# Fitting a helical minibinder to a bacterial NUDIX hydrolase

How does a small protein cover a surface that is both oily and charged? The site on our target, a bacterial NUDIX hydrolase, mixes leucine, isoleucine, valine and proline with several arginines. A binder has to shield the nonpolar groups from water while leaving each charge either solvated or paired.

Target sequence: MANSPDQHAITPATAPVLLDGIELPSQINGQDWLSSWHAPTVVPEGTRHGAAGICVTPQGAILLVSSDGTRWELPGGRPEGAETWAQTLQREVREEACAKVLSARLLGFYRGRCVRGPQQGLILVRAVFRAEVLLEPWKPQFETRQRKAVAASEVLPHFAPDDGHLPAYRRALREAGVSIPAITRNPRG

Starting binder, 67 residues with two helices facing the target: MTKEEKLQMLYNIVQSLKEILEILKGEYLKNVRKGDDKMAKANANLMHDVFDAAEQTVDAMEEVAKQ

Co-folded model of the target and the binder:
């Protein structure tokens, strides 16, 4: 039985870009969240939840990581101990992507407020960076882990069509200056 | 219209869309709290459409500012 596409379904090409301080509902891991972007000059209210990066190689490729080869994401993760935002980024990029961060520029903050689900009531903040990186030999912690270095224009198609992080990924790519897909700017005028 | 007039019109449109988003967010949260999943999804879908219009209007402002 053929299903008509849901015209409101989020896809990499149609997902909105997060605007500063304006909350957008997102479905993430079966939970309902309100997501927003915040300029790098002011840390928004919420619990520090870690860092993620638009990690750029000298050739201009962008790193993506996957724990099992089916779902791709930006390198990043939760802080350990008293790490700064940048230290979390450096450690996660090394651990997940086997890459060394040479420099990083804070792009802004991705804030999520869980309004329904097991994490209801949490307000989580991740610092999002553009990072210049060098790839090191691939020595993953787990055999199922993978890394890719992809062209900037190919980053968005790697994310699942229903990935609730897409509006934040689009904002991060815009702020990093690395992705301008023609079909996502003005599809109808 | 002059560049300044175009920017003012677009700014006013963005502010109106933001006000609409705040109203819709209130309805979305109400339906989430009472467990009305179908209405909450409908509210979220509408918010995505309005948000997209706001983003496109901001993009238009940026293009006009470059002229």
């Amino acid at each position: 039985m053929a299903n008509s596409p849901d015209q409101h379904a989020i896809t990499p090409a149609t997902a909105p870009v997060l605007l500063d301080g304006i909350e957008l509902p997102s479905q993430i891991n079966g939970q309902d969240w309100l997501s927003s972007w915040h300029a790098p000059t002011v840390v928004p209210e919420g619990t520090r939840h870690g860092a993620a990066g638009i990690c750029v190689t000298p050739q201009g490729a962008i790193l993506l990581v996957s724990s099992d080869g089916t779902r791709w994401e930006l390198p990043g993760g939760r802080p350990e101990g008293a790490e700064t935002w940048a230290q979390t980024l450096q450690r996660e990029v090394r651990e997940e992507a086997c890459a060394k961060v040479l420099s990083a520029r804070l792009l802004g903050f991705y804030r999520g407020r869980c309004v329904r689900g097991p994490q209801q009531g949490l307000i989580l903040v991740r610092a999002v960076f553009r990072a210049e990186v060098l790839l090191e030999p691939w020595k993953p912690q787990f055999e199922t882990r993978q890394r890719k270095a992809v062209a900037a224009s190919e980053v968005l198609p790697h994310f699942a069509p229903d990935d609730g992080h897409l509006p934040a990924y689009r904002r991060a790519l815009r702020e990093a200056g690395v992705s301008i897909p023609a079909i996502t700017r003005n599809p109808r005028g | 219209m002059t560049k300044e007039e175009k920017l003012q019109m677009l700014y006013n449109i963005v502010q109106s869309l933001k006000e609409i988003l705040e109203i819709l967010k209130g309805e979305y949260l109400k339906n989430v709290r009472k467990g009305d999943d179908k209405m909450a999804k409908a509210n979220a879908n509408l918010m995505h459409d309005v948000f997209d219009a706001a983003e496109q209007t901001v993009d238009a402002m940026e293009e006009v500012a470059k002229q």

All structures and outcomes here are computed predictions about the interface, and none has been tested by experiment. Each design makes one replacement in the best design so far, which at first is the starting binder.

## Design 1: Y11→F

The model output for Y11→F is essentially unaltered binding to the target. The replacement removes a hydroxyl from binder helix 1 and keeps the aromatic ring. Neither ring stays in contact with the target in this pose, so there seems to be little to lose or gain. The binder keeps Y11.

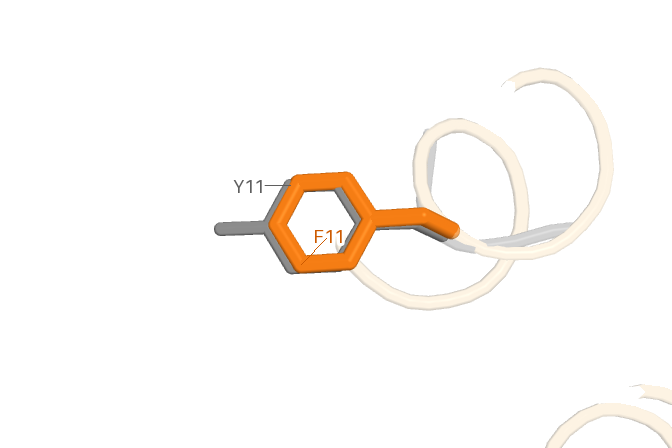
Y11→F, with the old side chain gray and the new one orange; target residues, blue in close-ups, are too distant to appear here. Only one of the repeated predictions is pictured each time, with dashes for its possible hydrogen bonds; the text goes by what most predictions agree on, which may be fewer bonds.

## Design 2: Q8→E

All told, the Q8→E variant is predicted to bind much as the starting binder does. An amide on helix 1 becomes a negative carboxylate of similar size, but neither has a lasting partner on the target. Q8 stays.

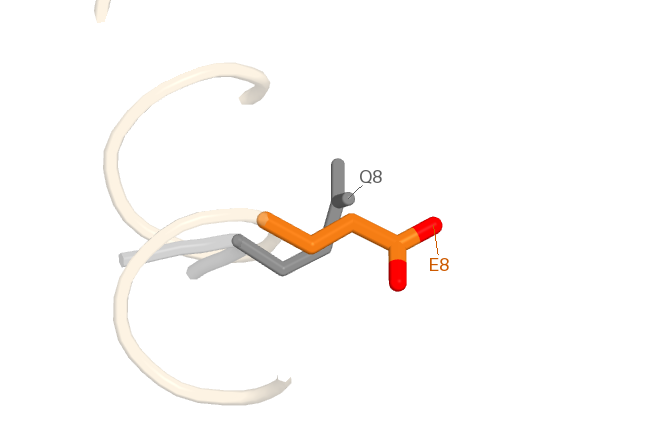
Q8→E, with no target residue near enough to draw.

## Design 3: Q56→E

Relative to the best design so far, Q56→E makes the modelled interaction neither clearly stronger nor weaker. Binder Q56, on helix 2, only grazes target G189, and the glutamate settles against nothing on the target. Adding negative charge is apparently not enough, even at an arginine-rich site. The replacement is set aside.

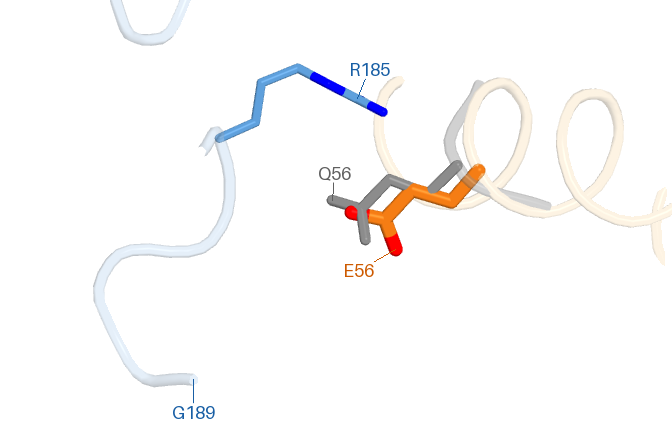
Q56→E, shown with target R185 and G189.

## Design 4: D59→E

The D59→E variant brings no real gain or loss in predicted binding. Binder D59, on helix 2, forms a salt bridge with target R174. Glutamate, longer by one methylene, keeps that bridge and also reaches target R185. Ion pairs must repay the cost of removing water from their charges, which may explain why the added pairing earns so little. D59 is retained.

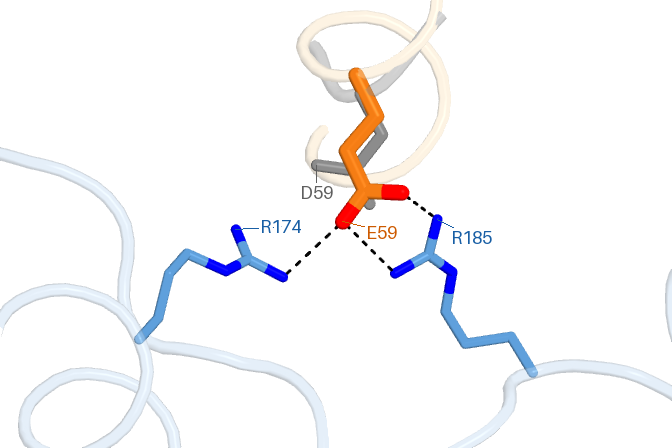
D59→E beside target R174 and R185.

## Design 5: A44→L

For the binder in complex with the target, A44→L is predicted to be roughly affinity-neutral. Binder A44, on helix 2, rests against target P25, and leucine extends the contact to target S26. Elsewhere, binder F51 meets target V17 and binder E55 pairs with target R170. There is evidently room for a larger side chain, but more contacts need not make a better interface. A44 stays.

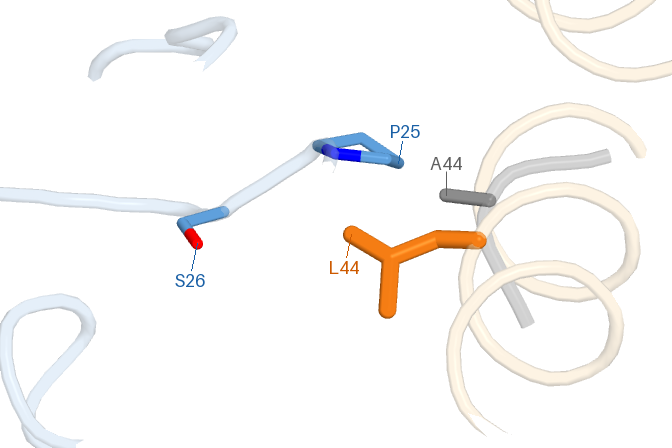
A44→L with target P25 and S26.

## Design 6: A42→K

Following A42→K, the modelled complex is about as stable as before. Neither alanine nor lysine at this helix 2 position engages the target consistently, so the new positive charge probably remains in water. The lysine is not carried forward.

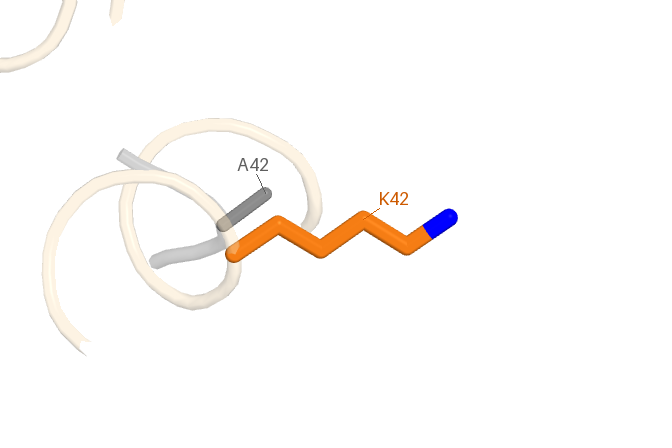
A42→K, with no target residue within drawing distance.

## Design 7: E55→R

For E55→R, the model predicts impaired binding to the target. Binder E55, on helix 2, lies against target V17 and L19 and forms a salt bridge with target R174. Arginine holds none of these contacts, and the binder adopts a different pose. A likely cause is the charge reversal, which in the original pose would put a bulky cation near a target arginine. The replacement is dropped.

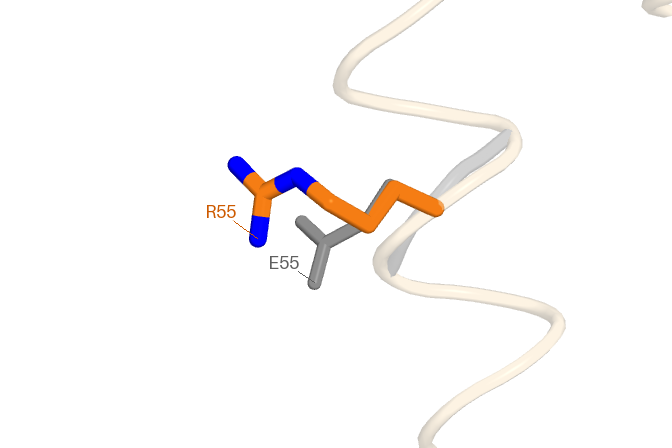
E55→R, with the old binder laid onto the new pose and no target residue close enough to show.

## Design 8: E55→D

All told, the E55→D variant is expected to bind about as well as the starting binder. The shorter acid loses target L19 but keeps target V17 and the bridge to target R174. Around it, binder D59 lets go of target R174, binder D52 pairs with target R185, and binder F51 touches target E23.

Taken with the arginine result, this suggests that charge matters more than exact reach at binder position 55. E55 remains.

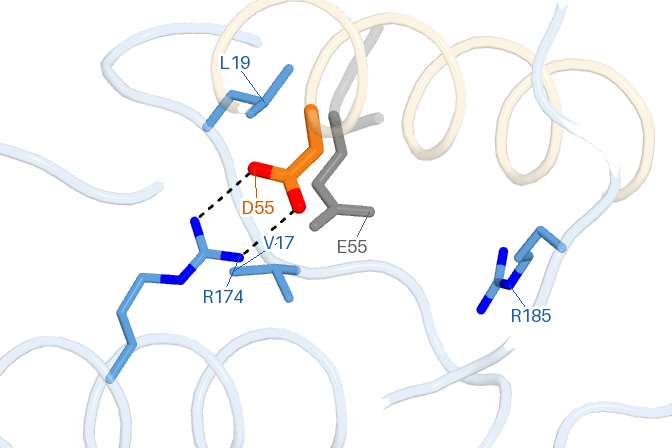
E55→D among target V17, L19, R174 and R185.

## Design 9: A40→N

Relative to the best design so far, A40→N makes the predicted interaction far weaker. Binder A40, on helix 2, makes only glancing contact with target R116. With asparagine there, the binder cannot be placed reliably on the target, so we have no new contacts to explain the loss.

Asparagine is larger, more polar and less suited to a helix than alanine, so crowding or a disturbed helix are possible causes. A40 is kept.

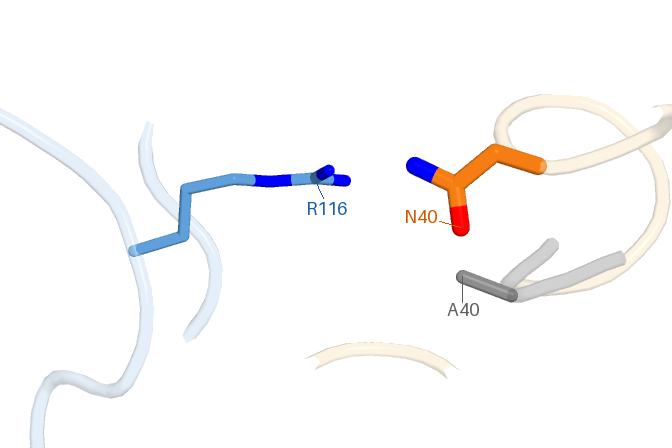
A40→N near target R116, with the variant laid onto the earlier design's pose.

## Design 10: D37→E

The D37→E variant comes out about even in computed binding. Binder D37, early in helix 2, forms a salt bridge with target R116, whereas glutamate merely brushes that arginine. Keeping a charge therefore does not guarantee keeping its geometry. Since the loss costs so little, this bridge is probably not a major anchor. D37 stays.

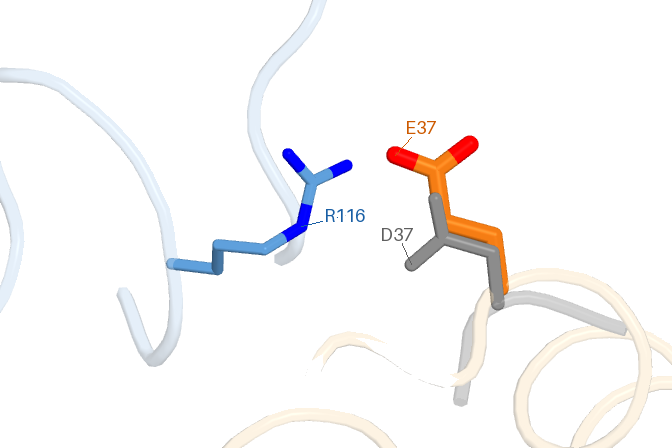
D37→E alongside target R116.

## Design 11: L21→M

In the complex with the target, L21→M is predicted to be an affinity-enhancing change. Binder L21, on helix 1, scarcely reaches target I22, while methionine settles against it. Its unbranched, flexible side chain extends farther than leucine's and plausibly fills a nonpolar gap.

Elsewhere, binder F51 gains contact with target V17, and binder E55 loses its bridge to target R174. That particular bridge thus appears dispensable, and its loss alone is unlikely to explain the E55→R result. M21 is carried forward, and this variant becomes the best design so far.

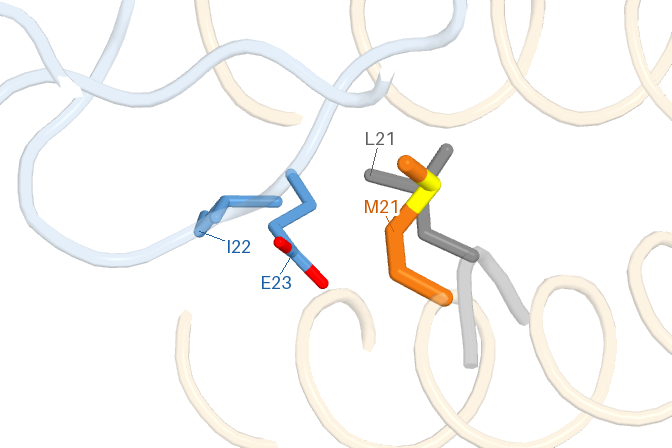
L21→M with target I22 and E23.

## Design 12: Y11→F

Following Y11→F, now made in the M21 binder, the complex is predicted to be about equally stable. Once again, neither aromatic side chain at this helix 1 position maintains contact with the target. Binder V32 picks up target V115, without evident benefit. Y11 is retained.

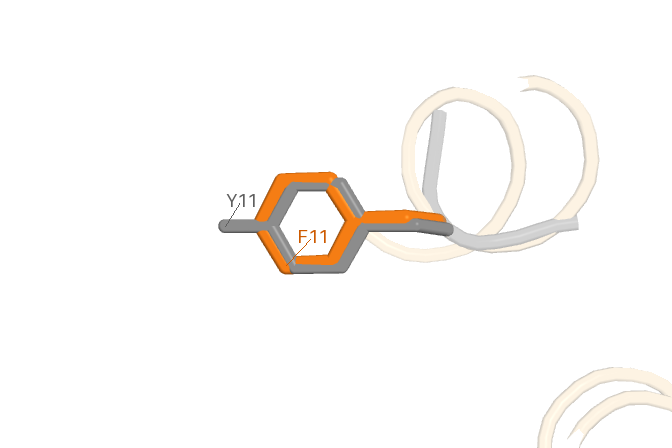
Y11→F, with no target residue near enough to include.

## Design 13: Y28→W

The model output for Y28→W is severely impaired binding to the target. In the best design so far, binder Y28 on helix 1 lies against target L34 and V115. Tryptophan keeps these and adds target P25 and D32, while binder E55 regains its bridge to target R174.

The contacts alone do not explain so large a loss. The bulkier indole may fit this surface awkwardly, or the tyrosine hydroxyl may be missed. The binder keeps Y28.

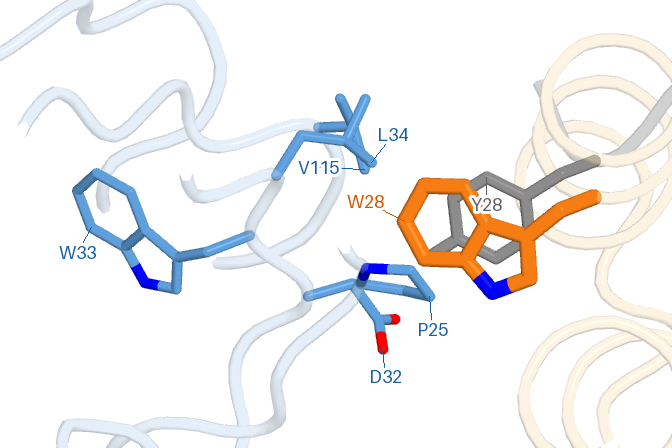
Y28→W among target P25, D32, W33, L34 and V115.

## Design 14: Q8→E

All told, the Q8→E variant of the M21 binder shows no appreciable difference in predicted binding. As before, neither amide nor acid at this helix 1 position finds a persistent target partner, which probably accounts for the tolerance. Q8 stays.

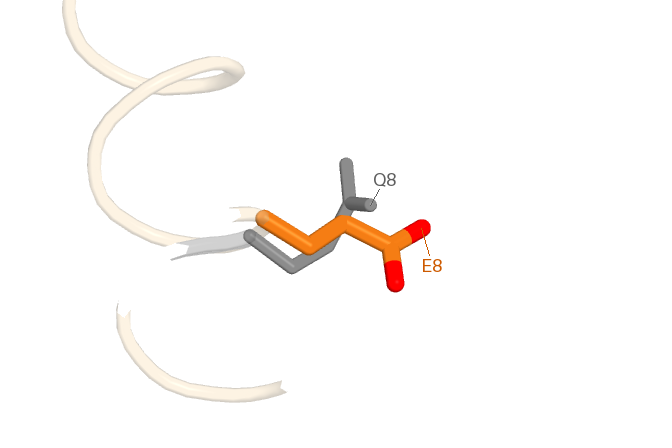
Q8→E, with the target too far away to be drawn.

## Design 15: G35→Y

Relative to the best design so far, G35→Y leaves the computed interaction at about the same strength. Binder G35, in the loop between the helices, only skims target R116, and tyrosine lays a side chain against it. Aromatic rings can interact favorably with arginine, but any gain here may be offset by losing glycine's backbone freedom in the turn. G35 remains.

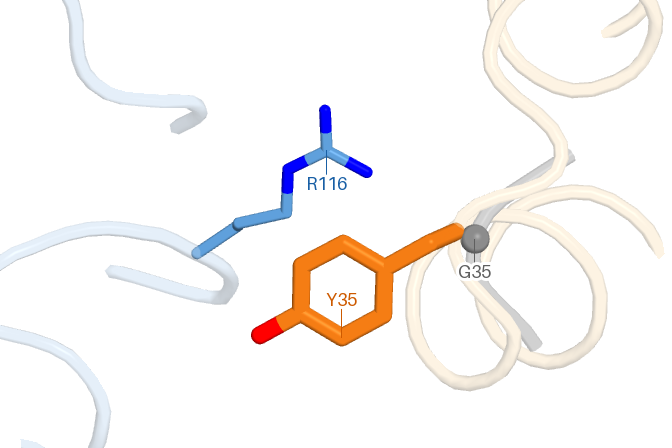
G35→Y next to target R116.

## Design 16: A54→L

The A54→L variant offers neither gain nor loss of note in modelled binding. Binder A54, on helix 2, is just within reach of target L19, while leucine contacts both target L19 and I22. The chemistry suits this nonpolar patch, and the contacts do not reveal why no benefit follows. A54 is kept.

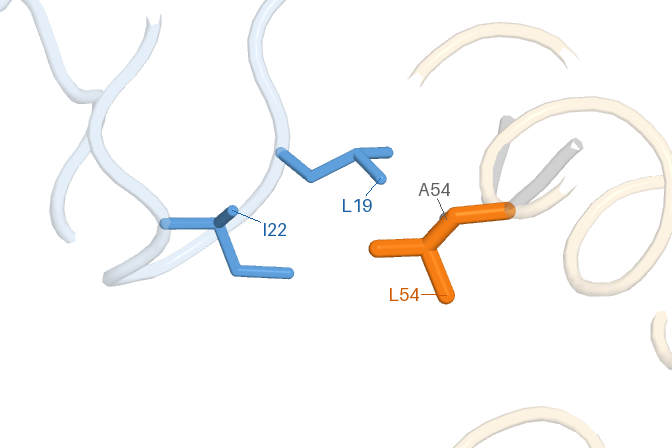
A54→L with target L19 and I22.

## Design 17: F51→Y

For the binder in complex with the target, F51→Y is predicted to enhance affinity. Binder F51, on helix 2, contacts target P16, V17, L18, L19, I22 and L24. With tyrosine the pose shifts: the ring keeps target L19, I22 and L24, leaves the rest, and reaches target P167.

On helix 1, binder Y11 now meets target L18, binder K18 hydrogen-bonds to that leucine's backbone, and binder M21 extends to target L24. In exchange, binder Y28 loses target V115, and binder E55 loses its contact with target V17, including a hydrogen bond to the backbone there.

The new hydroxyl has no evident hydrogen-bond partner, so the benefit may come from reseating the binder as a whole. Y51 is carried forward.

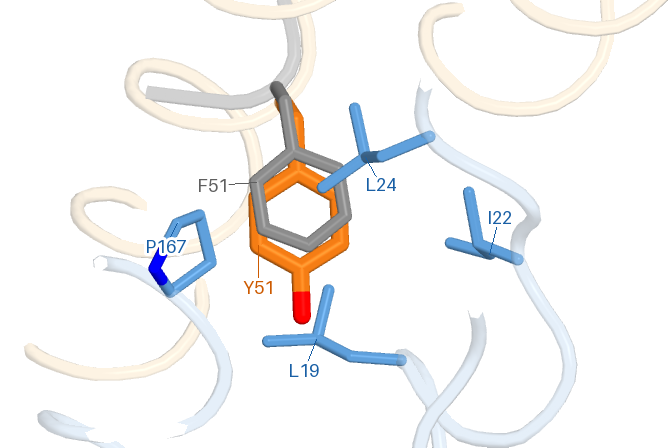
F51→Y with target L19, I22, L24 and P167, the old binder laid onto the new pose.

## The resulting binder

The best design overall carries L21→M and F51→Y. Its predicted interface is confident and far better than that of the starting binder.

Final sequence: MTKEEKLQMLYNIVQSLKEIMEILKGEYLKNVRKGDDKMAKANANLMHDVYDAAEQTVDAMEEVAKQ

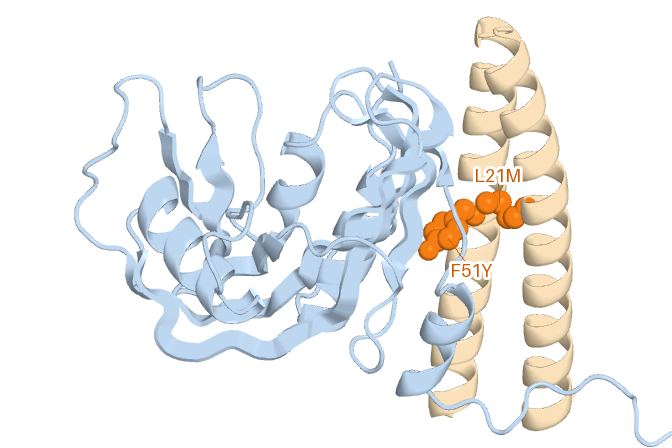
The whole final complex, with the target pale blue, the binder pale orange and the side chains that differ from the start as orange spheres.

## What this target wants from a binder

The predictions favor a well-fitted cover for target L19, I22 and L24, with a flexible methionine at binder position 21 and a tyrosine ring at 51. The tyrosine was tried only with M21 present. Nearby, binder Y28, A44 and M47 cover target P25, binder H48 hydrogen-bonds to its backbone, and binder Y28 and L29 lie against target L34. In the final pose, binder Y11, V14 and M61 also meet target L18, so the earlier tolerance of Y11→F may no longer hold.

Around this nonpolar core, the predicted interface places acids opposite arginines. Binder D49 pairs with target R185 and R188, binder D52 and E55 with target R170, binder D59 and E62 with target R174, and binder D37 with target R116. Aspartate and glutamate fare about equally at binder positions 37, 55 and 59 in the starting design. The roles of the other acids are inferred from the structure alone.

The predictions argue against arginine at binder position 55, and more strongly against asparagine at 40 and tryptophan at 28. Extra bulk at 35, 44 or 54 and unpaired charge at 8, 42 or 56 bring no clear return. They favor a binder that keeps alanine at 40, tyrosine at 28 and an acid at 55, while M21 and Y51 close around target I22 and L24.